Antibody Fv swaps against secoisolariciresinol dehydrogenase

Target, secoisolariciresinol dehydrogenase from Fabaceae (possibly a single domain): MASVSAVSAFVKRLEGKVAIITGGASGLGAATARLFSKHGAKVVIADIQDDLGLSVAKDLESASYVHCDVTKEEDVENAVNTTVSKHGKLDIMLNNAGISDKIKTSILDKTTTSLILRE

Starting Fv: VH: EVQLLESGGGLVQPGGSLRLSCAASGFSFDLYGMAWVRQAPGKGLEWVSRINDDGSSTHYADSVKGRFTISRDNSKNTLYLQMNSLRAEDTAVYYCAGISPYGGTYGDDNVRGPLGHWGQGTLVTVSS VL: DIQMTQSPSSLSASVGDRVTITCRASQSIDSYLAWYQQKPGKAPKLLIYKASSLQTGVPSRFSGSGSGTEFSLTISGLQPDDFATYYCQQYDSDPWTFGQGTKVEIK

Co-folded model of the target and the binder:
Amino acid sequence: MASVSAVSAFVKRLEGKVAIITGGASGLGAATARLFSKHGAKVVIADIQDDLGLSVAKDLESASYVHCDVTKEEDVENAVNTTVSKHGKLDIMLNNAGISDKIKTSILDKTTTSLILRE
Amino acid sequence: EVQLLESGGGLVQPGGSLRLSCAASGFSFDLYGMAWVRQAPGKGLEWVSRINDDGSSTHYADSVKGRFTISRDNSKNTLYLQMNSLRAEDTAVYYCAGISPYGGTYGDDNVRGPLGHWGQGTLVTVSS
Amino acid sequence: DIQMTQSPSSLSASVGDRVTITCRASQSIDSYLAWYQQKPGKAPKLLIYKASSLQTGVPSRFSGSGSGTEFSLTISGLQPDDFATYYCQQYDSDPWTFGQGTKVEIK
């Protein structure tokens, strides 16, 4: 477990950051989206569960939703490209839904993102 | 199953008014942006208007701006198009369509996406 | 306004043929382009979104490509169910605009 102090320091760095959360429509992904938005991040929820993801995004003032099947490279590229087009950057990409290594390599070649991946 | 059922079409004289309704079911209507698209007989498709999920943002084609008003009642799962000062060139089948969250982001007043679900249309004929 | 120009306006083809329909935008629309199929008396049906992504339930013989100003829809192995009118549409900027349509007829 991260200490309360380490979690607090990480959260203070979220102000103004732009994050994509894969699998963000439910469970841990949705909880993470809510936490990031609470601390000033702009959050893009990327999921296949459209109604749930739209509902989470609607609850959060700094969040939006895009349909994304993380097993499809074109969907992940679309999520990244749409986020950069909308917000001018991408700082964090939380791999909660399991983006493949091939897709991660393609994204890193095309972006200057501080990437946070979780498998 | 997703259903969009338009109603309110009919014959009207130039200068008249009609109100189209679109009853939605089978999905969470209040989460989605909606659009109206029309098709004159034997012609192609023309976008008319769109509205975001809570109705706070509306957009119109220049040909209908000032004459048509898009609105929605999320408690009734219904989209509306109020059409005033109708002209012969407004004669068309009017389709209600749902804006899908594919290829664009949702979450502010600018709802963009392809039209993933369509009703069967309602015919509006403007003729003296 | 962004004009969308489809080519050809109509074509005749046989079952099994490969057909390609093109769509040109008067200015860049990135990849914010959709393709629709419409049969007589029916509402349009979404086939392709974001230029190349296949809508759920659409047969894999349909494919889309392009970005910027030049786009195409290809049907590989044309089937009887594919004889219809096809429309491209940009959703990059207001007003959203459609191409004039391409009618695909049986030869």

The site spans target helices at Asp50 to Lys58 and Asn78 to His87, plus strand residues Val44 and Ser64 to His67. At the start, CDR-H1 meets the first helix, while CDR-H3 pairs with the strand backbone and reaches both helices. Antibody residues are marked HC (heavy chain) or LC (light chain), and unmarked residues belong to the target. Numbering is sequential along each chain. All structures and outcomes here are computed, and none has been checked by experiment. Each mutant is built on and compared with the reference, the best design so far.

The first mutant swaps LC Tyr32 to Met and LC Ser53 to Gln, and predicted binding is about the same. The tyrosine only grazes Thr82 and Ser85, and methionine finds no lasting contact. Glutamine, like serine, stays at the fringe of Glu74 and Asp75. Neither swap is kept.

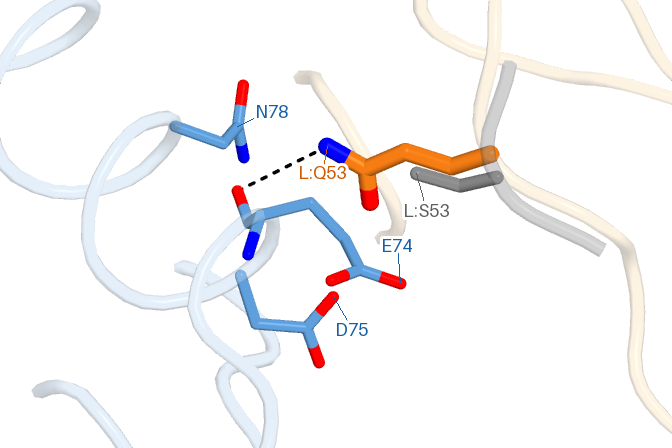
LC Ser53 to Gln near Glu74, Asp75 and Asn78, with the old side chain gray, the new one orange and target residues blue. Throughout, dashed lines are the polar contacts of just the one model drawn; the text counts only contacts that most of the models share.

LC Tyr32 to Phe is computed to be neutral and is not carried forward. The faint contact with Thr82 and Ser85 disappears again, which suggests that it contributes little to the starting design.

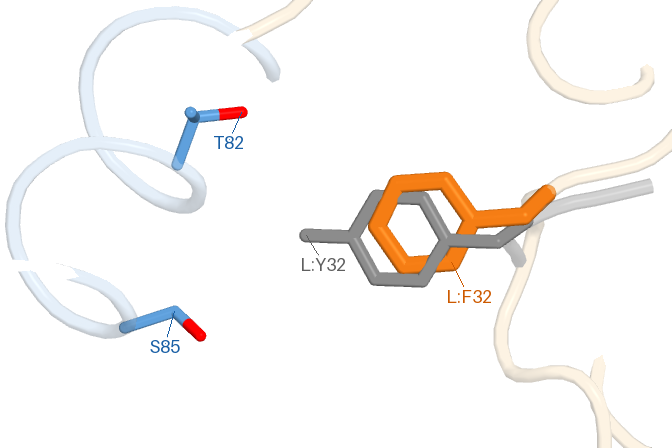
LC Tyr32 to Phe beside Thr82 and Ser85.

Pairing HC Leu31 to Met with HC Thr105 to Leu is inferior by the score. In the reference, HC Leu31 rests against Asp51, Leu54 and Ser55, and HC Thr105 against Thr82. The mutant cannot be placed reliably on the target, so its contacts cannot show which swap is responsible. The reference stands.

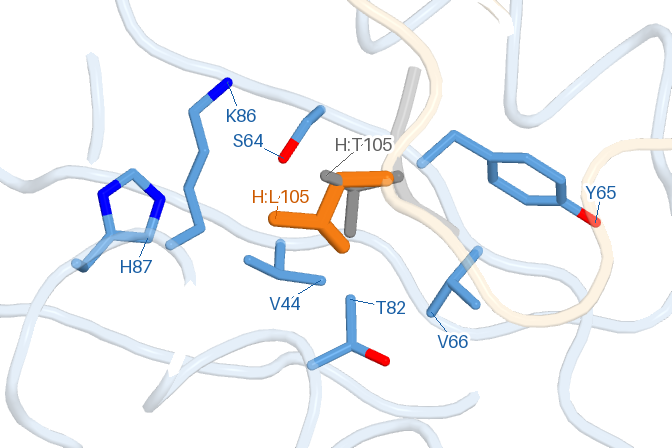
HC Thr105 to Leu among Val44, Val66, Thr82, Lys86 and His87.

With HC Thr105 to Leu alone, predicted binding is stronger, and this mutant becomes the reference. Leucine keeps the Thr82 contact and extends to Val44, Val66 and Lys86, probably filling a largely nonpolar patch between strands and helix that the shorter, polar threonine cannot cover. HC Ser28 also gains a backbone hydrogen bond to Asp51. The result points to HC Met31 as the liability in the previous pair.

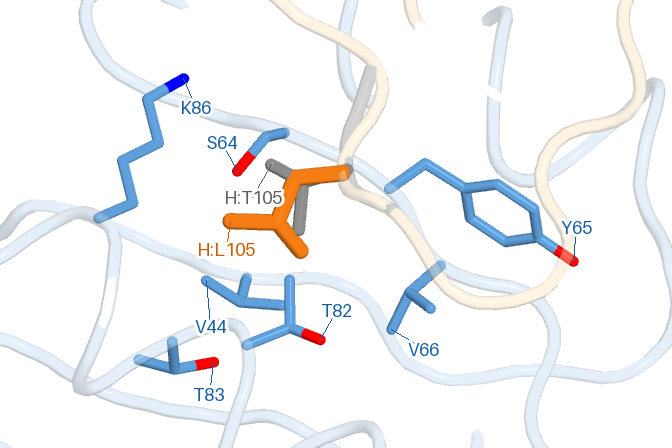
HC Thr105 to Leu with Val44, Val66, Thr82 and Lys86.

HC Gly107 to Leu comes out level by the score. Glycine skims Ala63 and Ser64, whereas leucine lies against Leu54, Ala57 and Lys58. The added packing brings no net benefit, perhaps because the loop pays to accommodate it, and glycine stays.

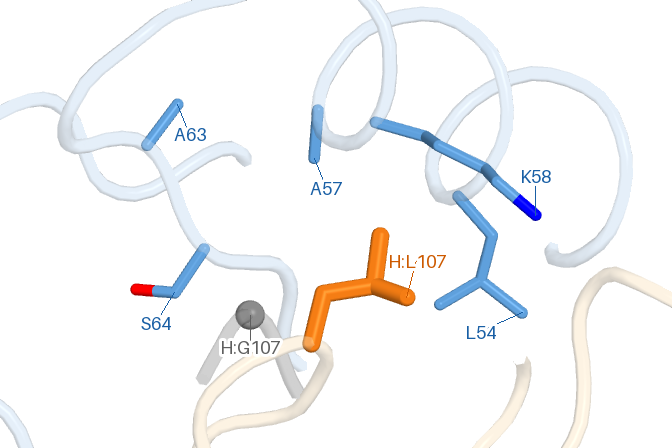
HC Gly107 to Leu near Leu54, Ala57, Lys58, Ala63 and Ser64.

HC Pro101 to Asp is computed to be strongly unfavorable and is discarded. Proline sits against Asp50 and Tyr65, and its backbone hydrogen bonds to that of His67. With aspartate, no dependable bound structure emerges. A negative charge next to Asp50 and the loss of proline's rigid ring are both plausible causes.

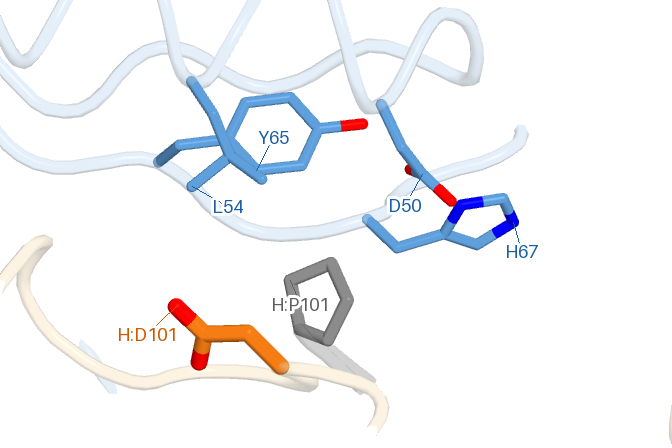
HC Pro101 to Asp with Asp50, Leu54, Tyr65 and His67.

When HC Asp53 to Gln is combined with HC Tyr106 to Ile, predicted binding is weaker. Glutamine gives up the salt bridge to Lys58. Isoleucine keeps the Leu54 contact and the backbone hydrogen bond with Tyr65, but loses the packing against that tyrosine. HC Ser28 also loses its backbone bond to Asp51. A new salt bridge from HC Asp30 to Lys58 and packing of LC Lys50 against Asn78 evidently do not compensate. The cost cannot be assigned to either swap, and both are dropped.

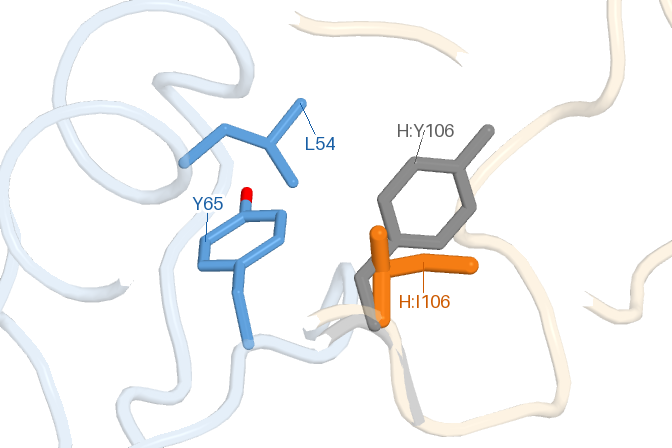
HC Tyr106 to Ile beside Leu54 and Tyr65.

HC Ser28 to Tyr is inferior by the score, so serine remains. Serine hydrogen bonds to Asp51 through both side chain and backbone, while tyrosine merely leans on it. The bulky ring probably puts its hydroxyl too far out to do the same job.

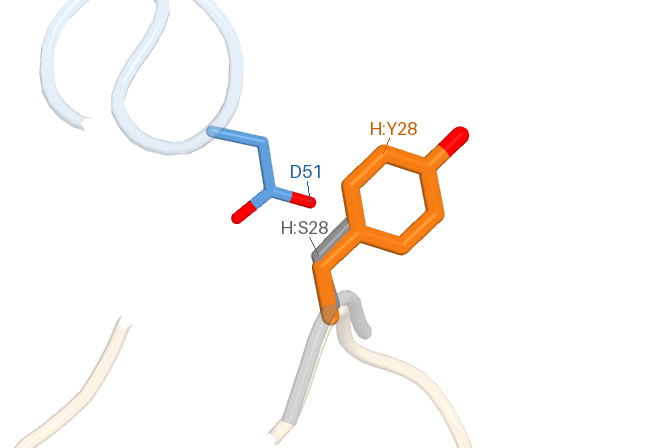
HC Ser28 to Tyr next to Asp51.

For HC Phe27 to Leu together with HC Tyr32 to Ala, predicted binding is far weaker, and neither is retained. The mutant's placement is too uncertain to read contacts from. HC Phe27 hardly reaches Asp51 in the reference, whereas HC Tyr32 hydrogen bonds to it and presses on Leu54. Losing the tyrosine is the likelier cause, although the phenylalanine may support the loop.

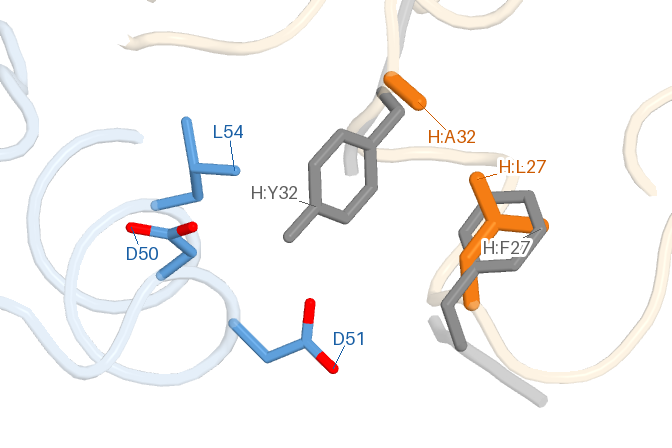
HC Phe27 to Leu and HC Tyr32 to Ala near Asp50, Asp51 and Leu54.

HC Tyr102 to Arg is computed to be strongly favorable and gives the new reference. Both side chains lie against His67, but arginine also hydrogen bonds to it, and its positive charge probably suits nearby Asp50. The surrounding interface shifts as well. HC Leu105 trades Val44 for Ser64, LC Tyr32 gains a hydrogen bond to Thr82, and LC Lys50 settles against Asn78. Backbone bonds from HC Ser28 to Asp51 and from HC Pro101 to His67 are lost.

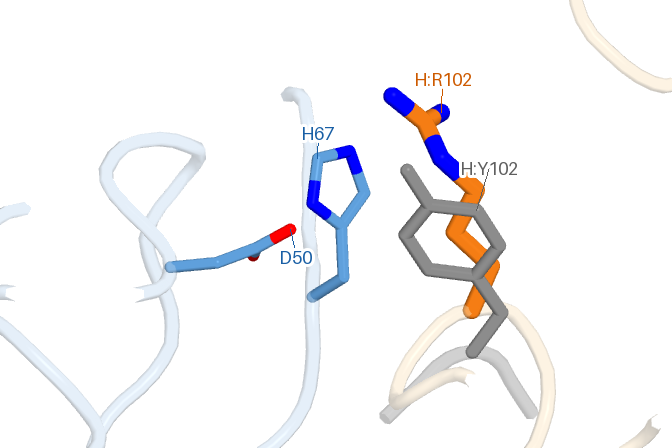
HC Tyr102 to Arg with Asp50 and His67.

Swapping LC Tyr49 to Asp and LC Ser53 to Arg makes predicted binding weaker, leaving the reference as it is. Serine only brushes Glu74, while arginine forms a salt bridge with Asp75. However, framework position LC 49 loses its marginal contact with Asp75, and LC Tyr32 loses its bond to Thr82, though HC Tyr32 gains packing against Asp51. An aspartate near this acidic patch may offset the bridge, but the swaps are not tested separately.

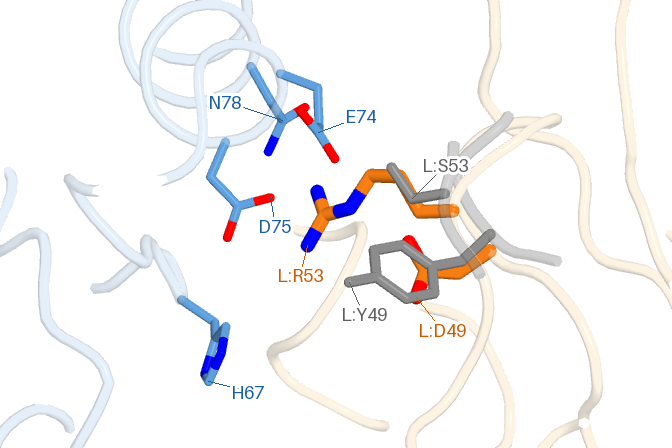
LC Tyr49 to Asp and LC Ser53 to Arg near His67, Glu74, Asp75 and Asn78.

HC Pro101 to Asp, now beside HC Arg102, is far inferior by the score and is dropped again. Proline still fits against Asp50 and Tyr65 in the reference, and the mutant again has no trustworthy placement. A neighboring positive charge does not rescue the aspartate.

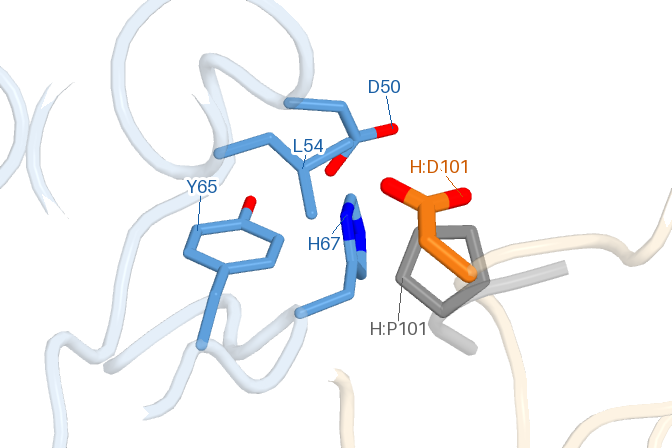
HC Pro101 to Asp amid Asp50, Leu54, Tyr65 and His67.

With HC Tyr32 to Asn, predicted binding is much weaker. Asparagine is polar but apparently too short, as the hydrogen bond to Asp51 vanishes and little of the Leu54 contact remains. HC Arg102 also loses its hydrogen bond to His67. Tyrosine stays, and this single swap supports the suspicion that its removal hurt the earlier alanine mutant.

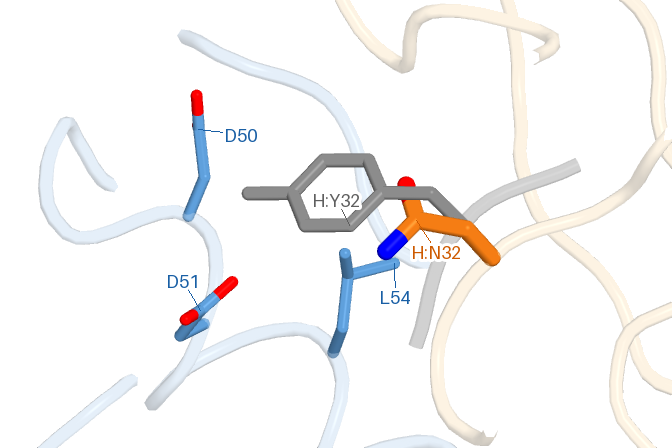
HC Tyr32 to Asn beside Asp50, Asp51 and Leu54.

HC Gly33 to Ala with HC Gly107 to Pro is superior by the score, and both enter the reference. HC 33 has no stable target contact before or after, and proline gives up glycine's fleeting contacts with Ala63, Ser64 and Lys86, so direct contacts do not explain the gain. Replacing flexible glycines may steady the loops, though neither swap can be credited alone. Elsewhere, HC Ser28 regains its backbone bond to Asp51, and HC Tyr32 adds packing against Asp51 and a bond to its backbone. HC Leu105 releases Ser64, HC Tyr106 releases Leu54, and LC Tyr32 loses its bond to Thr82.

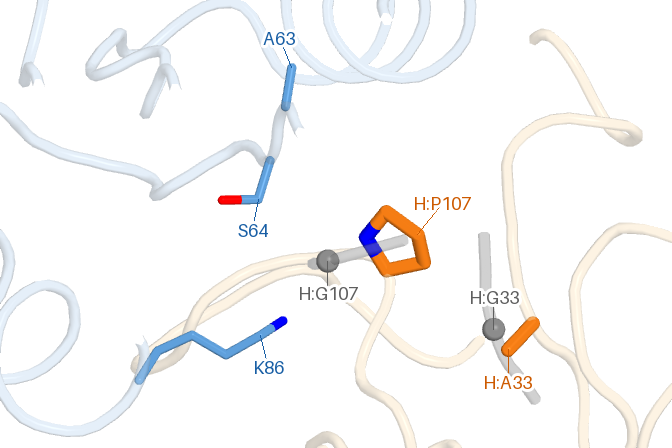
HC Gly33 to Ala and HC Gly107 to Pro, shown with Ala63, Ser64 and Lys86.

HC Leu105 to Gly is computed to be highly unfavorable, so leucine is kept. Its packing against Val44, Val66, Thr82 and Lys86 gives way to glancing contact with Tyr65, Val66 and Thr82. HC Tyr32 loses its bond to the Asp51 backbone, and HC Pro101 comes off Leu54. HC Tyr106 returns to Leu54 and HC Asp108 forms a salt bridge with Lys86, but these apparently cannot make up for the uncovered nonpolar patch.

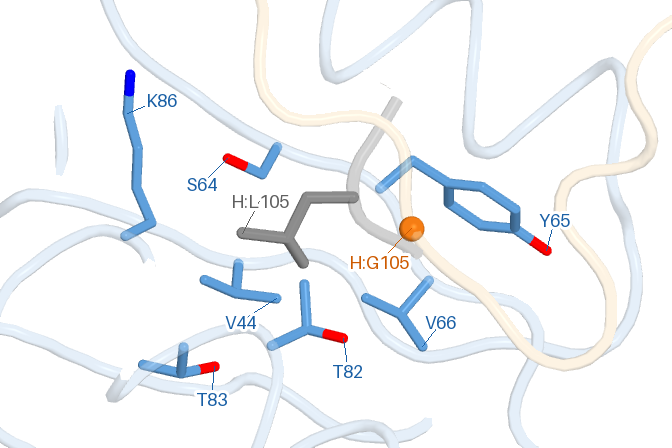
HC Leu105 to Gly among Val44, Tyr65, Val66, Thr82 and Lys86.

The best design carries HC Gly33 to Ala, HC Tyr102 to Arg, HC Thr105 to Leu and HC Gly107 to Pro. Its interface is modelled with confidence, and its predicted binding is far stronger than that of the start.

Final Fv: VH: EVQLLESGGGLVQPGGSLRLSCAASGFSFDLYAMAWVRQAPGKGLEWVSRINDDGSSTHYADSVKGRFTISRDNSKNTLYLQMNSLRAEDTAVYYCAGISPRGGLYPDDNVRGPLGHWGQGTLVTVSS VL: DIQMTQSPSSLSASVGDRVTITCRASQSIDSYLAWYQQKPGKAPKLLIYKASSLQTGVPSRFSGSGSGTEFSLTISGLQPDDFATYYCQQYDSDPWTFGQGTKVEIK

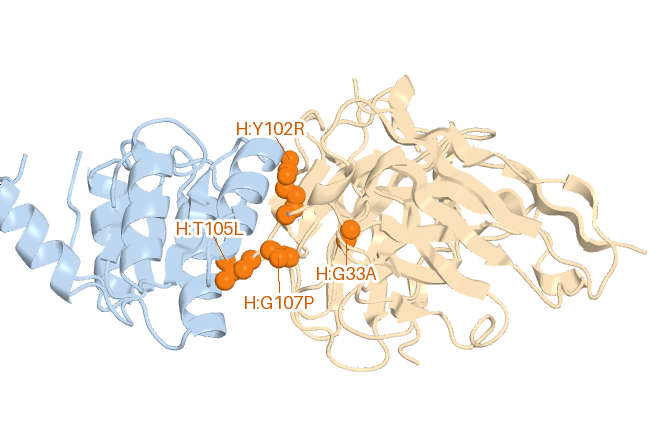
The whole final complex, with the target pale blue, the Fv pale orange and side chains that differ from the start as orange spheres.

Against this target, the predictions favor an interface carried by the heavy chain. On the helix bearing Asp51 and Leu54, they prefer a small hydrogen-bonding serine at HC 28, leucine at HC 31, and tyrosine at HC 32 for its ring and hydroxyl. Lys58 is held by a backbone hydrogen bond from HC Asp30 and a salt bridge from HC Asp53. In CDR-H3 they favor proline at HC 101, against Asp50, Leu54 and Tyr65, and arginine at HC 102, which in the final model hydrogen bonds to His67 and forms a salt bridge with Asp50. HC 105 does best with a nonpolar side chain that spans Val44, Val66, Thr82 and Lys86, as leucine does, while HC Tyr106 pairs with the Tyr65 backbone. Alanine at HC 33 and proline at HC 107 are favored as a pair.

The predictions argue against aspartate at HC 101, shortening HC 32 or HC 105, and a bulky ring at HC 28. None of the light chain mutants improves predicted binding, and an added contact or salt bridge at the edge of the site is not enough to make a mutant superior.